# Mutating a nanobody at the surface of NudJ

The surface this nanobody covered on NudJ, a phosphatase from Alteromonadales, was a patchwork of an exposed loop, neighboring strands and the edge of a helix. It mixed hydrophobic side chains, charged groups and accessible backbone. All structures and outcomes here came from computational prediction, and none was confirmed by experiment.

Target sequence: MQERYRPNVTVAAVVHYKGRFLLVEERIDQQIVFNQPAGHIEANESVEQACSRELYEETGIRAQADSLICIYQFQANNNASYLRFTFAIELEALSPIRPQDPQIISAQWLTYDEIKQQQSTHRSPLVMQSIDDYLANKQHDLSILNHDFL

Starting nanobody: QVQLVESGGGLVQTGDSLRLSCAASGRPLSSFGMGWFRQAPGKERELVAAIDFDGDETYYADFAKGRFTISRDNAKNMLYLRMSSLKPEDTAVYYCAASSSLIPPTKEEDVNYWGQGTQVTVSS

Here is the predicted structure of the unmutated complex.
Amino acid sequence: MQERYRPNVTVAAVVHYKGRFLLVEERIDQQIVFNQPAGHIEANESVEQACSRELYEETGIRAQADSLICIYQFQANNNASYLRFTFAIELEALSPIRPQDPQIISAQWLTYDEIKQQQSTHRSPLVMQSIDDYLANKQHDLSILNHDFL
Amino acid sequence: QVQLVESGGGLVQTGDSLRLSCAASGRPLSSFGMGWFRQAPGKERELVAAIDFDGDETYYADFAKGRFTISRDNAKNMLYLRMSSLKPEDTAVYYCAASSSLIPPTKEEDVNYWGQGTQVTVSS
Repeated sequence: MQERYRPNVTVAAVVHYKGRFLLVEERIDQQIVFNQPAGHIEANESVEQACSRELYEETGIRAQADSLICIYQFQANNNASYLRFTFAIELEALSPIRPQDPQIISAQWLTYDEIKQQQSTHRSPLVMQSIDDYLANKQHDLSILNHDFL
Repeated sequence: QVQLVESGGGLVQTGDSLRLSCAASGRPLSSFGMGWFRQAPGKERELVAAIDFDGDETYYADFAKGRFTISRDNAKNMLYLRMSSLKPEDTAVYYCAASSSLIPPTKEEDVNYWGQGTQVTVSS
């Protein structure tokens, strides 16, 4: 009897302020990579709550998603499968960056060109794809998400 | 990676003016909030002045208000501190500081990158 397919369900935030995007530098299996603030959903939380929690844990920033950019389905290099809810957050005010997670080396505000120039350091192709989709105004109202039955 | 190198320190007399410079390389300063800190012998390092990534917001320590001016030139990748009416108590090593948060770094914990420092000595 085969086991059920169980993809990883994650959230990520494309965080923008005045032409800059927030990326986190983190250590994954002895490699240094850049990604949006991101992580797995947890029991008893909505995907929107997970987005805000991961943002706070990895950067110290407290903010809520404004819209949903896309739900990406992808397979990573190690054959792990993912379903990534990627949100947009447009900040109106800044606060200090204070990562709570010791695996986060830094969080950085980067221009589009800086991000494109460092593309070989990205955790996945979705780092760049998510920003391109944000800039193309591929965003959806959060009302498509319902957590009433949690 | 950003590297910060201070210059413009030296020996001056009470009442003199001095301009400190901080040259950045590796990344554009426009991606950082910037500041100046100082450390006198036997004292903790303290804020002098800070400025946000585009120059719209500044903060000054009380001892610096009215005497010191922080400024930045993002096109030249430079940070400046103009100090006037210098006093012997301004004698310290002055450090350039950069924060990834884009806002003025008013505390040491907000600083991600430090320069090596430049000595300012004010004689009576």

Residues are numbered sequentially along each chain, without an antibody numbering scheme. The target's loop ran from L94 to R98, the strands supplied R20 and S106 through W109, and the helix supplied E114. At the start, the binder's CDR1 reached the strands and helix, CDR2 rested against target Y17 and R20, and CDR3 lay along the loop.

Each trial mutated the binder and was compared with the incumbent, the best design up to that point.

## Trial 1: R27I

R27I, in CDR1, was predicted to bind far worse, and the starting design remained the incumbent. The arginine had hydrogen-bonded to the target's Q108 and the backbone of W109, and formed a salt bridge with E114. Isoleucine is shorter and its side chain can do none of this, which may explain why the variant could not be placed confidently.

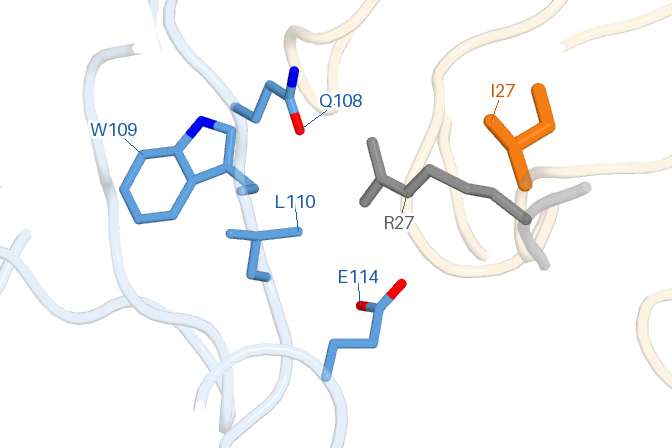
R27I laid onto the earlier design's pose, with the old side chain gray, the new one orange and target Q108, W109, L110 and E114 blue. Each close-up shows one of several predicted models, with close polar atoms joined by dashes; the text counts only contacts that most of the models share.

## Trial 2: S100T

Predicted affinity was higher with S100T in CDR3, and this variant became the incumbent. Serine had only brushed the target's I97, A107 and W109. Threonine hydrogen-bonded to the A107 backbone and packed against Q108, its extra methyl perhaps improving the fit along the strand. The gain came even though binder R27 lost its salt bridge to target E114 and binder K107 moved near the similarly charged target R98.

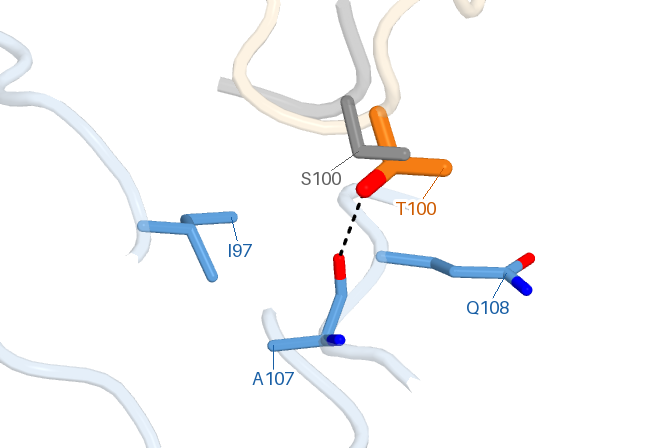
S100T beside target I97, A107 and Q108.

## Trial 3: L102S

L102S was expected to hurt and was dropped. The CDR3 leucine had packed against the target's L94 and W109, which the small, polar serine merely grazed. Next door, binder S101 lost its hydrogen bond to the backbone of target I97. Leucine thus seemed both to cover a hydrophobic patch and to steady its own loop.

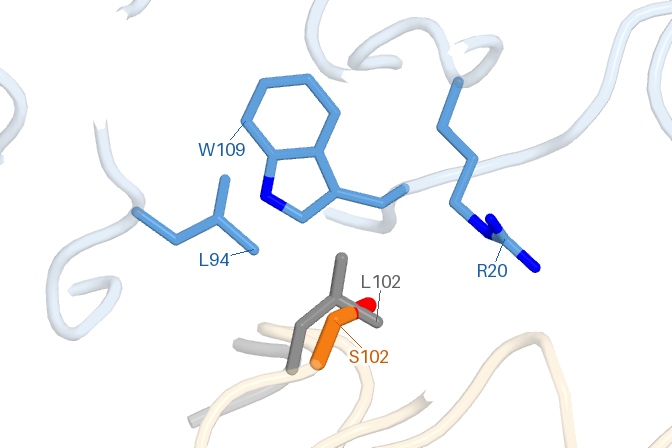
L102S with target R20, L94 and W109.

## Trial 4: F53W/L102D

Together, F53W and L102D were predicted to bind much worse, so the incumbent stayed. F53, in CDR2, had packed on the target's Y17 and R20, and L102 on its L94 and W109. The double mutant had no reliable pose. An aspartate against hydrophobic side chains was a plausible cause, but the bulkier tryptophan could also have contributed.

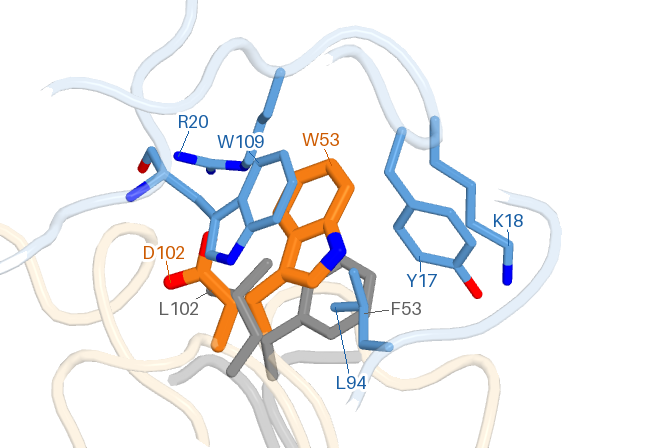
F53W/L102D among target Y17, K18, R20, L94 and W109.

## Trial 5: S101F

Predicted affinity fell sharply with S101F, which was discarded. This CDR3 serine had packed against target I97 and hydrogen-bonded to its backbone. Phenylalanine packed on target P96 and I97 but lost the hydrogen bond. Binder R27 regained its salt bridge to target E114, and binder L102 picked up packing on target R20, yet these did not compensate. A small hydroxyl close to the backbone apparently mattered more than added hydrophobic surface.

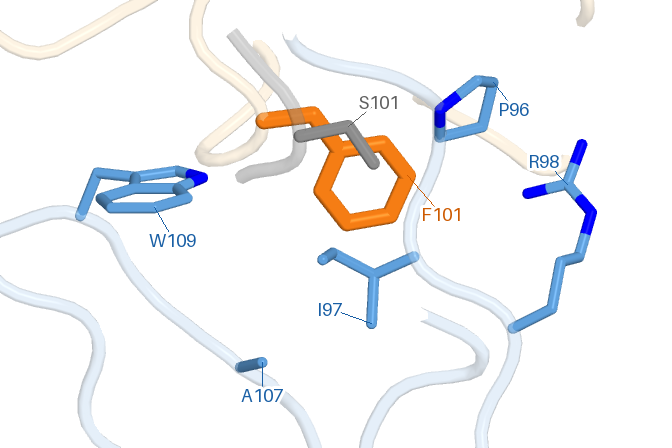
S101F with target P96, I97, R98, A107 and W109.

## Trial 6: R27Y

R27Y was predicted to be very harmful and was not kept. The incumbent's arginine hydrogen-bonded to target Q108, whereas tyrosine made only glancing contact with Q108 and L110. Tyrosine can form hydrogen bonds too, but its rigid ring probably could not follow the path of a long, flexible arginine.

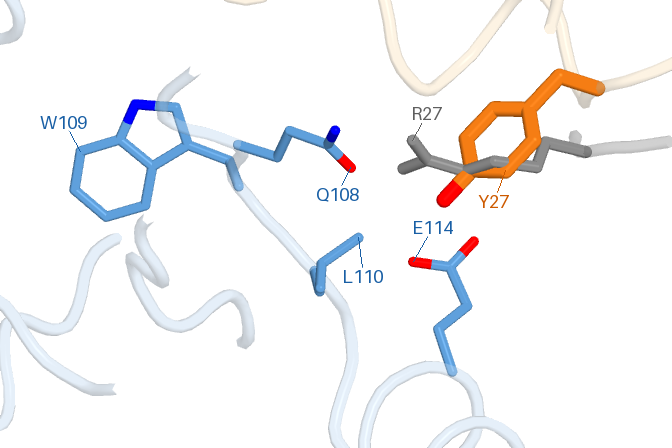
R27Y near target Q108, W109, L110 and E114.

## Trial 7: F53H/N112H

The pair F53H/N112H was predicted to bind better and took over as the incumbent. In CDR2, histidine gave up phenylalanine's packing on target Y17 and R20, keeping only a light touch on R20. In CDR3, N112 had skimmed target S106, while H112 packed against target I97. That new packing was a tempting explanation, but the two mutations came together and neither could claim the gain.

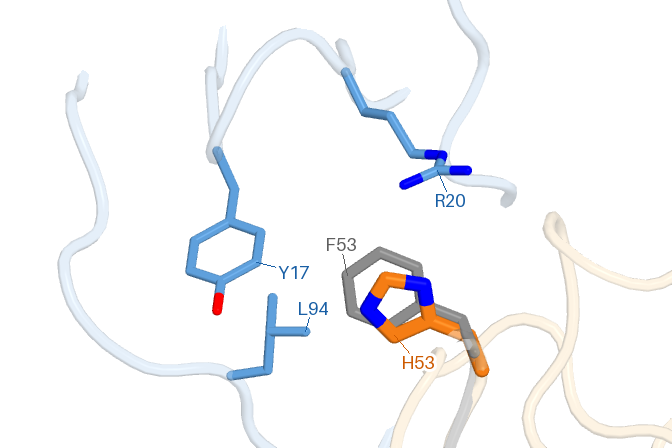
F53H with target Y17, R20 and L94.

## Trial 8: H112D

With H112D, predicted affinity was lower, and histidine was retained. Its ring had rested on target I97, while aspartate found no lasting contact. A short, charged side chain is a poor partner for isoleucine, so the result suggested that the ring's packing was useful.

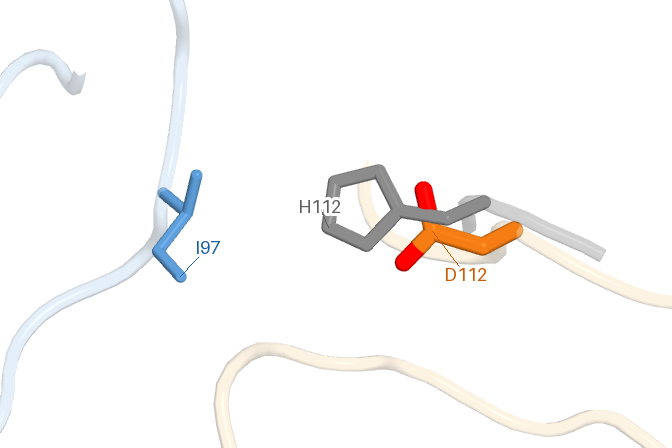
H112D beside target I97.

## Trial 9: R27F/K107D

R27F combined with K107D was expected to hurt, and neither was carried forward. Phenylalanine lost the hydrogen bond to target Q108 and only brushed Q108, L110 and Q118. In CDR3, aspartate removed the like-charge pairing of binder K107 with target R98 but scarcely reached that arginine. Any electrostatic relief may have been outweighed by the loss of R27, though the effects could not be separated.

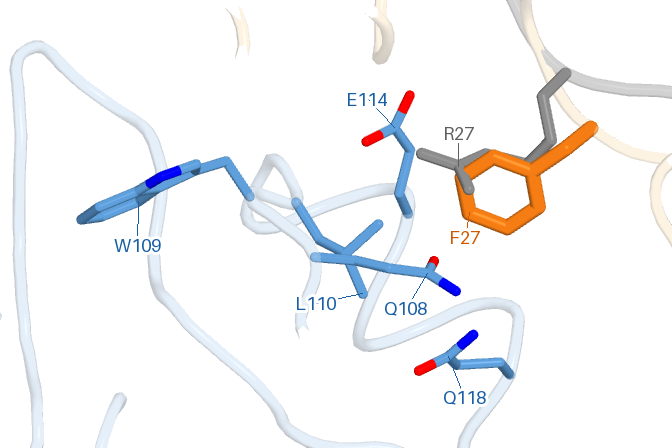
R27F with target Q108, W109, L110, E114 and Q118.

## Trial 10: S101R/H112K

S101R/H112K was predicted to bind far worse and left the incumbent in place. Binder S101 had packed on target P96 and I97 and hydrogen-bonded to the I97 backbone, and binder H112 had also packed on I97. With both replaced, the complex could not be modelled confidently. Long, positive side chains may have fitted badly against a loop that already carried the target's R98.

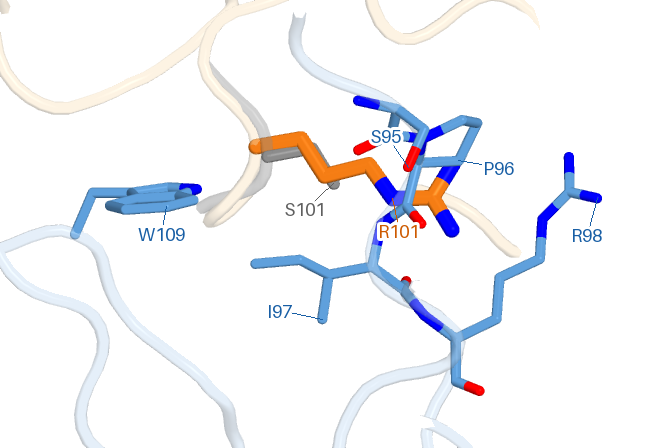
S101R laid onto the earlier design's pose, with target S95, P96, I97, R98 and W109.

## Trial 11: S99N

S99N was predicted to be helpful, giving a new incumbent. Neither serine nor asparagine made steady contact with the target at this CDR3 position, so the contacts did not explain the gain. An indirect effect on the loop's shape was one possibility.

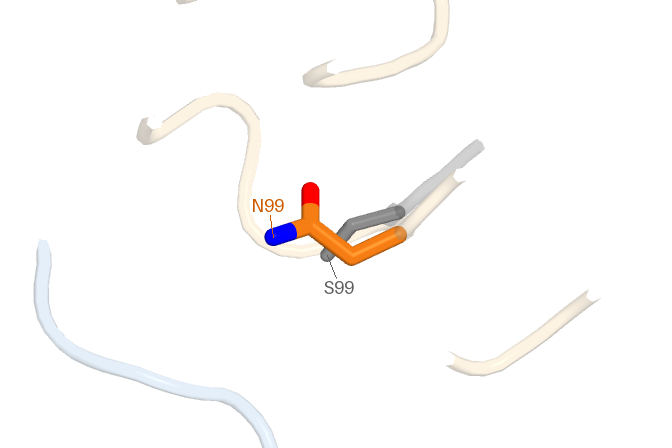
S99N, with no target residue close enough to be drawn.

## Trial 12: L102E

Predicted affinity was far lower for L102E, and leucine stayed. Its packing on target L94 and W109 gave way to a complex with no dependable pose. Glutamate is closer to leucine in size than serine is, but a carboxylate is costly to strip of water. The patch seemed to need hydrophobic character as well as bulk.

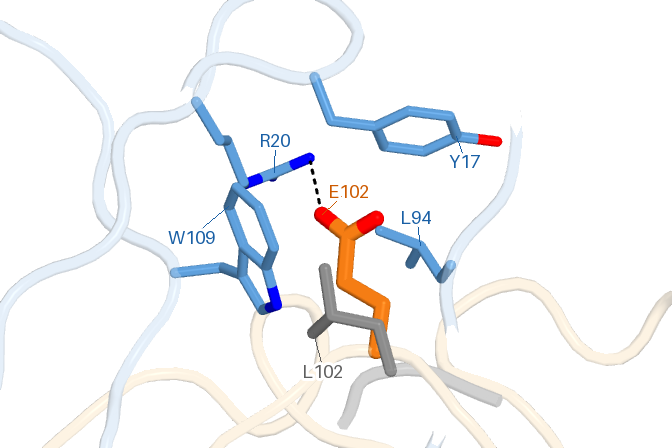
L102E among target Y17, R20, L94 and W109.

## Trial 13: H53W/D110N

H53W/D110N was expected to hurt badly and was set aside. Binder H53 had hardly touched target R20, whereas D110, in CDR3, had packed on target P96 and formed a salt bridge with R98. No convincing pose emerged for the variant. Asparagine keeps aspartate's shape without its charge, so losing the salt bridge was a reasonable suspect. However, W53 had also appeared in trial 4 and could not be cleared.

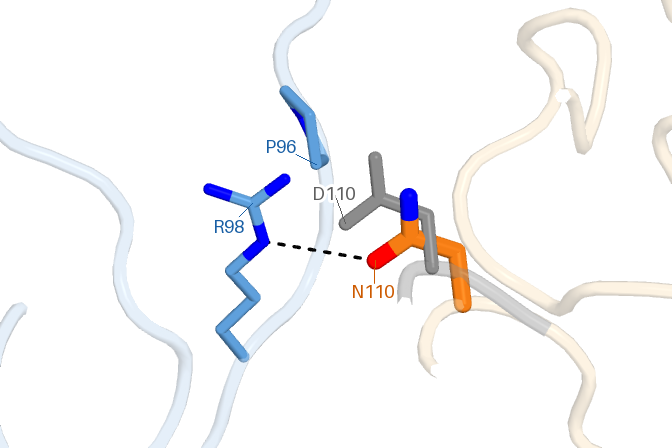
D110N beside target P96 and R98.

## Trial 14: R27S/S101N

The R27S/S101N variant was predicted to bind much worse and was rejected. Binder R27 had packed on and hydrogen-bonded to target Q108, while binder S101 had held the target's loop at P96 and I97. The variant's placement was uncertain. Serine may have been too short at position 27, or asparagine too large at 101.

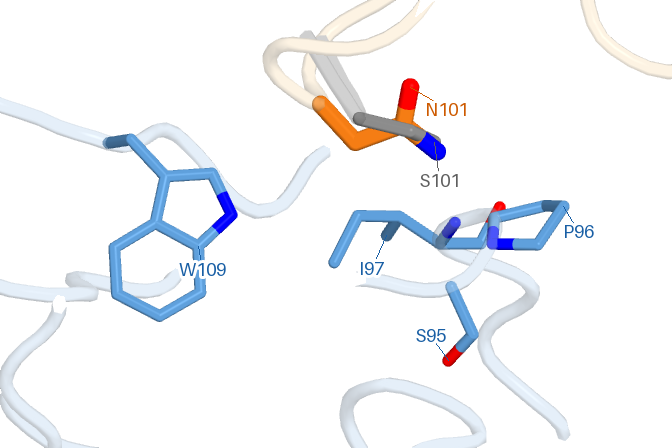
S101N with target S95, P96, I97 and W109.

## Trial 15: S31K

S31K, in CDR1, was predicted to be harmful, so the incumbent held. Serine had only grazed target E114. Lysine packed against it, but the opposite charges formed no salt bridge. Binder E109 gained packing on target R98, while binder S30 lost its backbone hydrogen bond to target R20. The longer side chain may have nudged CDR1 out of position.

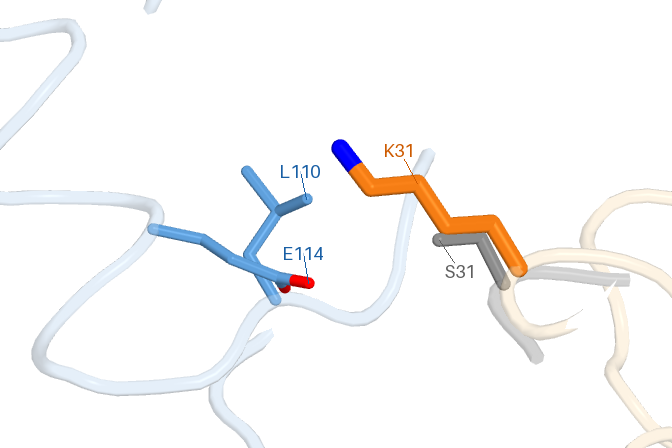
S31K near target L110 and E114.

## Trial 16: D110A

Predicted affinity dropped with D110A, and aspartate was kept. Alanine lost both the packing on target P96 and the salt bridge to R98. Binder E109 lost its own salt bridge to that arginine as well, and binder K107's unfavorable approach to it disappeared. This single mutation suggested that D110 helped hold the whole charged stretch of CDR3 against R98.

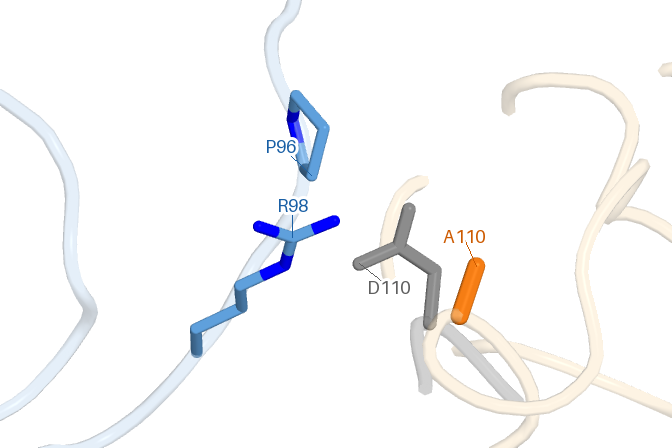
D110A with target P96 and R98.

## Trial 17: P28A/T100N

P28A/T100N was predicted to bind better and replaced the incumbent. In CDR1, proline's faint contact with target E114 vanished with alanine. In CDR3, asparagine kept threonine's packing on target Q108 but lost the hydrogen bond to the A107 backbone. These contacts did not account for the gain, and neither mutation was tested alone.

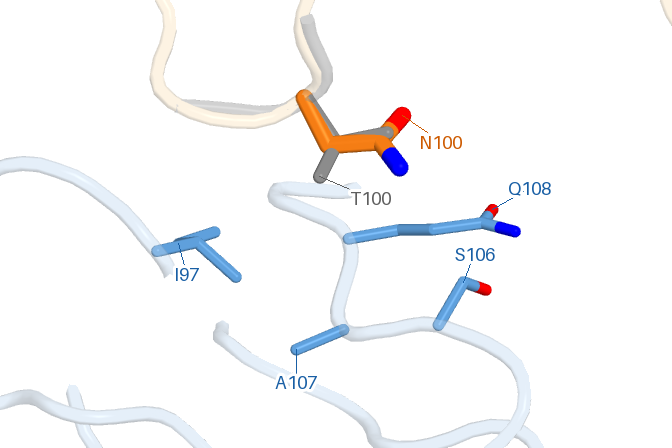
T100N with target I97, S106, A107 and Q108.

## Trial 18: S31R/S101T

For S31R/S101T, predicted affinity was much lower, and the incumbent was unchanged. Binder S31 had lightly touched target R20 and E114, and binder S101 had packed on target P96 and I97 and hydrogen-bonded to the I97 backbone. The variant lacked a trustworthy pose. Threonine retains a hydroxyl, but its methyl may have crowded the site. Equally, arginine at 31 may have disturbed CDR1, as lysine seemed to.

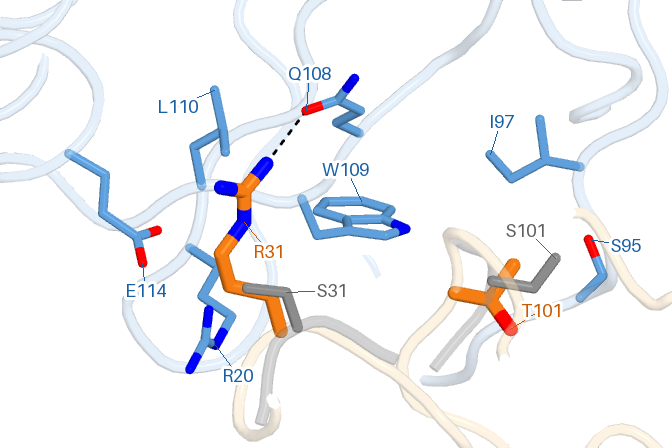
S101T and S31R with target R20, S95, I97, Q108, W109, L110 and E114.

## The final design

The best design overall came from trial 17 and differed from the start by P28A/F53H/S99N/S100N/N112H. It had a confidently modelled interface and was predicted to bind far better than the starting nanobody.

Final nanobody: QVQLVESGGGLVQTGDSLRLSCAASGRALSSFGMGWFRQAPGKERELVAAIDHDGDETYYADFAKGRFTISRDNAKNMLYLRMSSLKPEDTAVYYCAANNSLIPPTKEEDVHYWGQGTQVTVSS

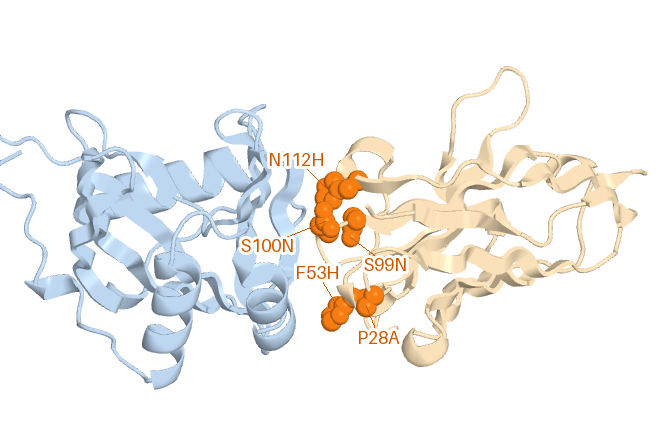
The final complex, with the target pale blue, the binder pale orange and the side chains that differ from the start as orange spheres.

## What this target wants from a binder

The predictions favored a CDR3 fitted closely to the target's L94 to R98 loop. They preferred a hydrophobic leucine at binder position 102 against target L94 and W109, and a small serine at 101 bonding to the target's I97 backbone. Histidine suited 112, where it packed on I97 and, in the final model, also hydrogen-bonded to its backbone. Aspartate at 110, alongside binder E109, paired with target R98. Binder I103 packed along target L94, S95 and P96, but was never varied.

At target Q108, the predictions favored keeping binder R27, with threonine or asparagine packing from position 100. Binder S30 added a backbone hydrogen bond to target R20. Asparagine was preferred at 99 for reasons the contacts did not reveal.

The changes to avoid, by these predictions, were polar or acidic residues at binder position 102, bulk at 101, hydrophobic or aromatic replacements at 27, aspartate at 112, loss of the acid at 110 and long basic side chains at 31. Tryptophan at 53 remained suspect, though it was never tested alone.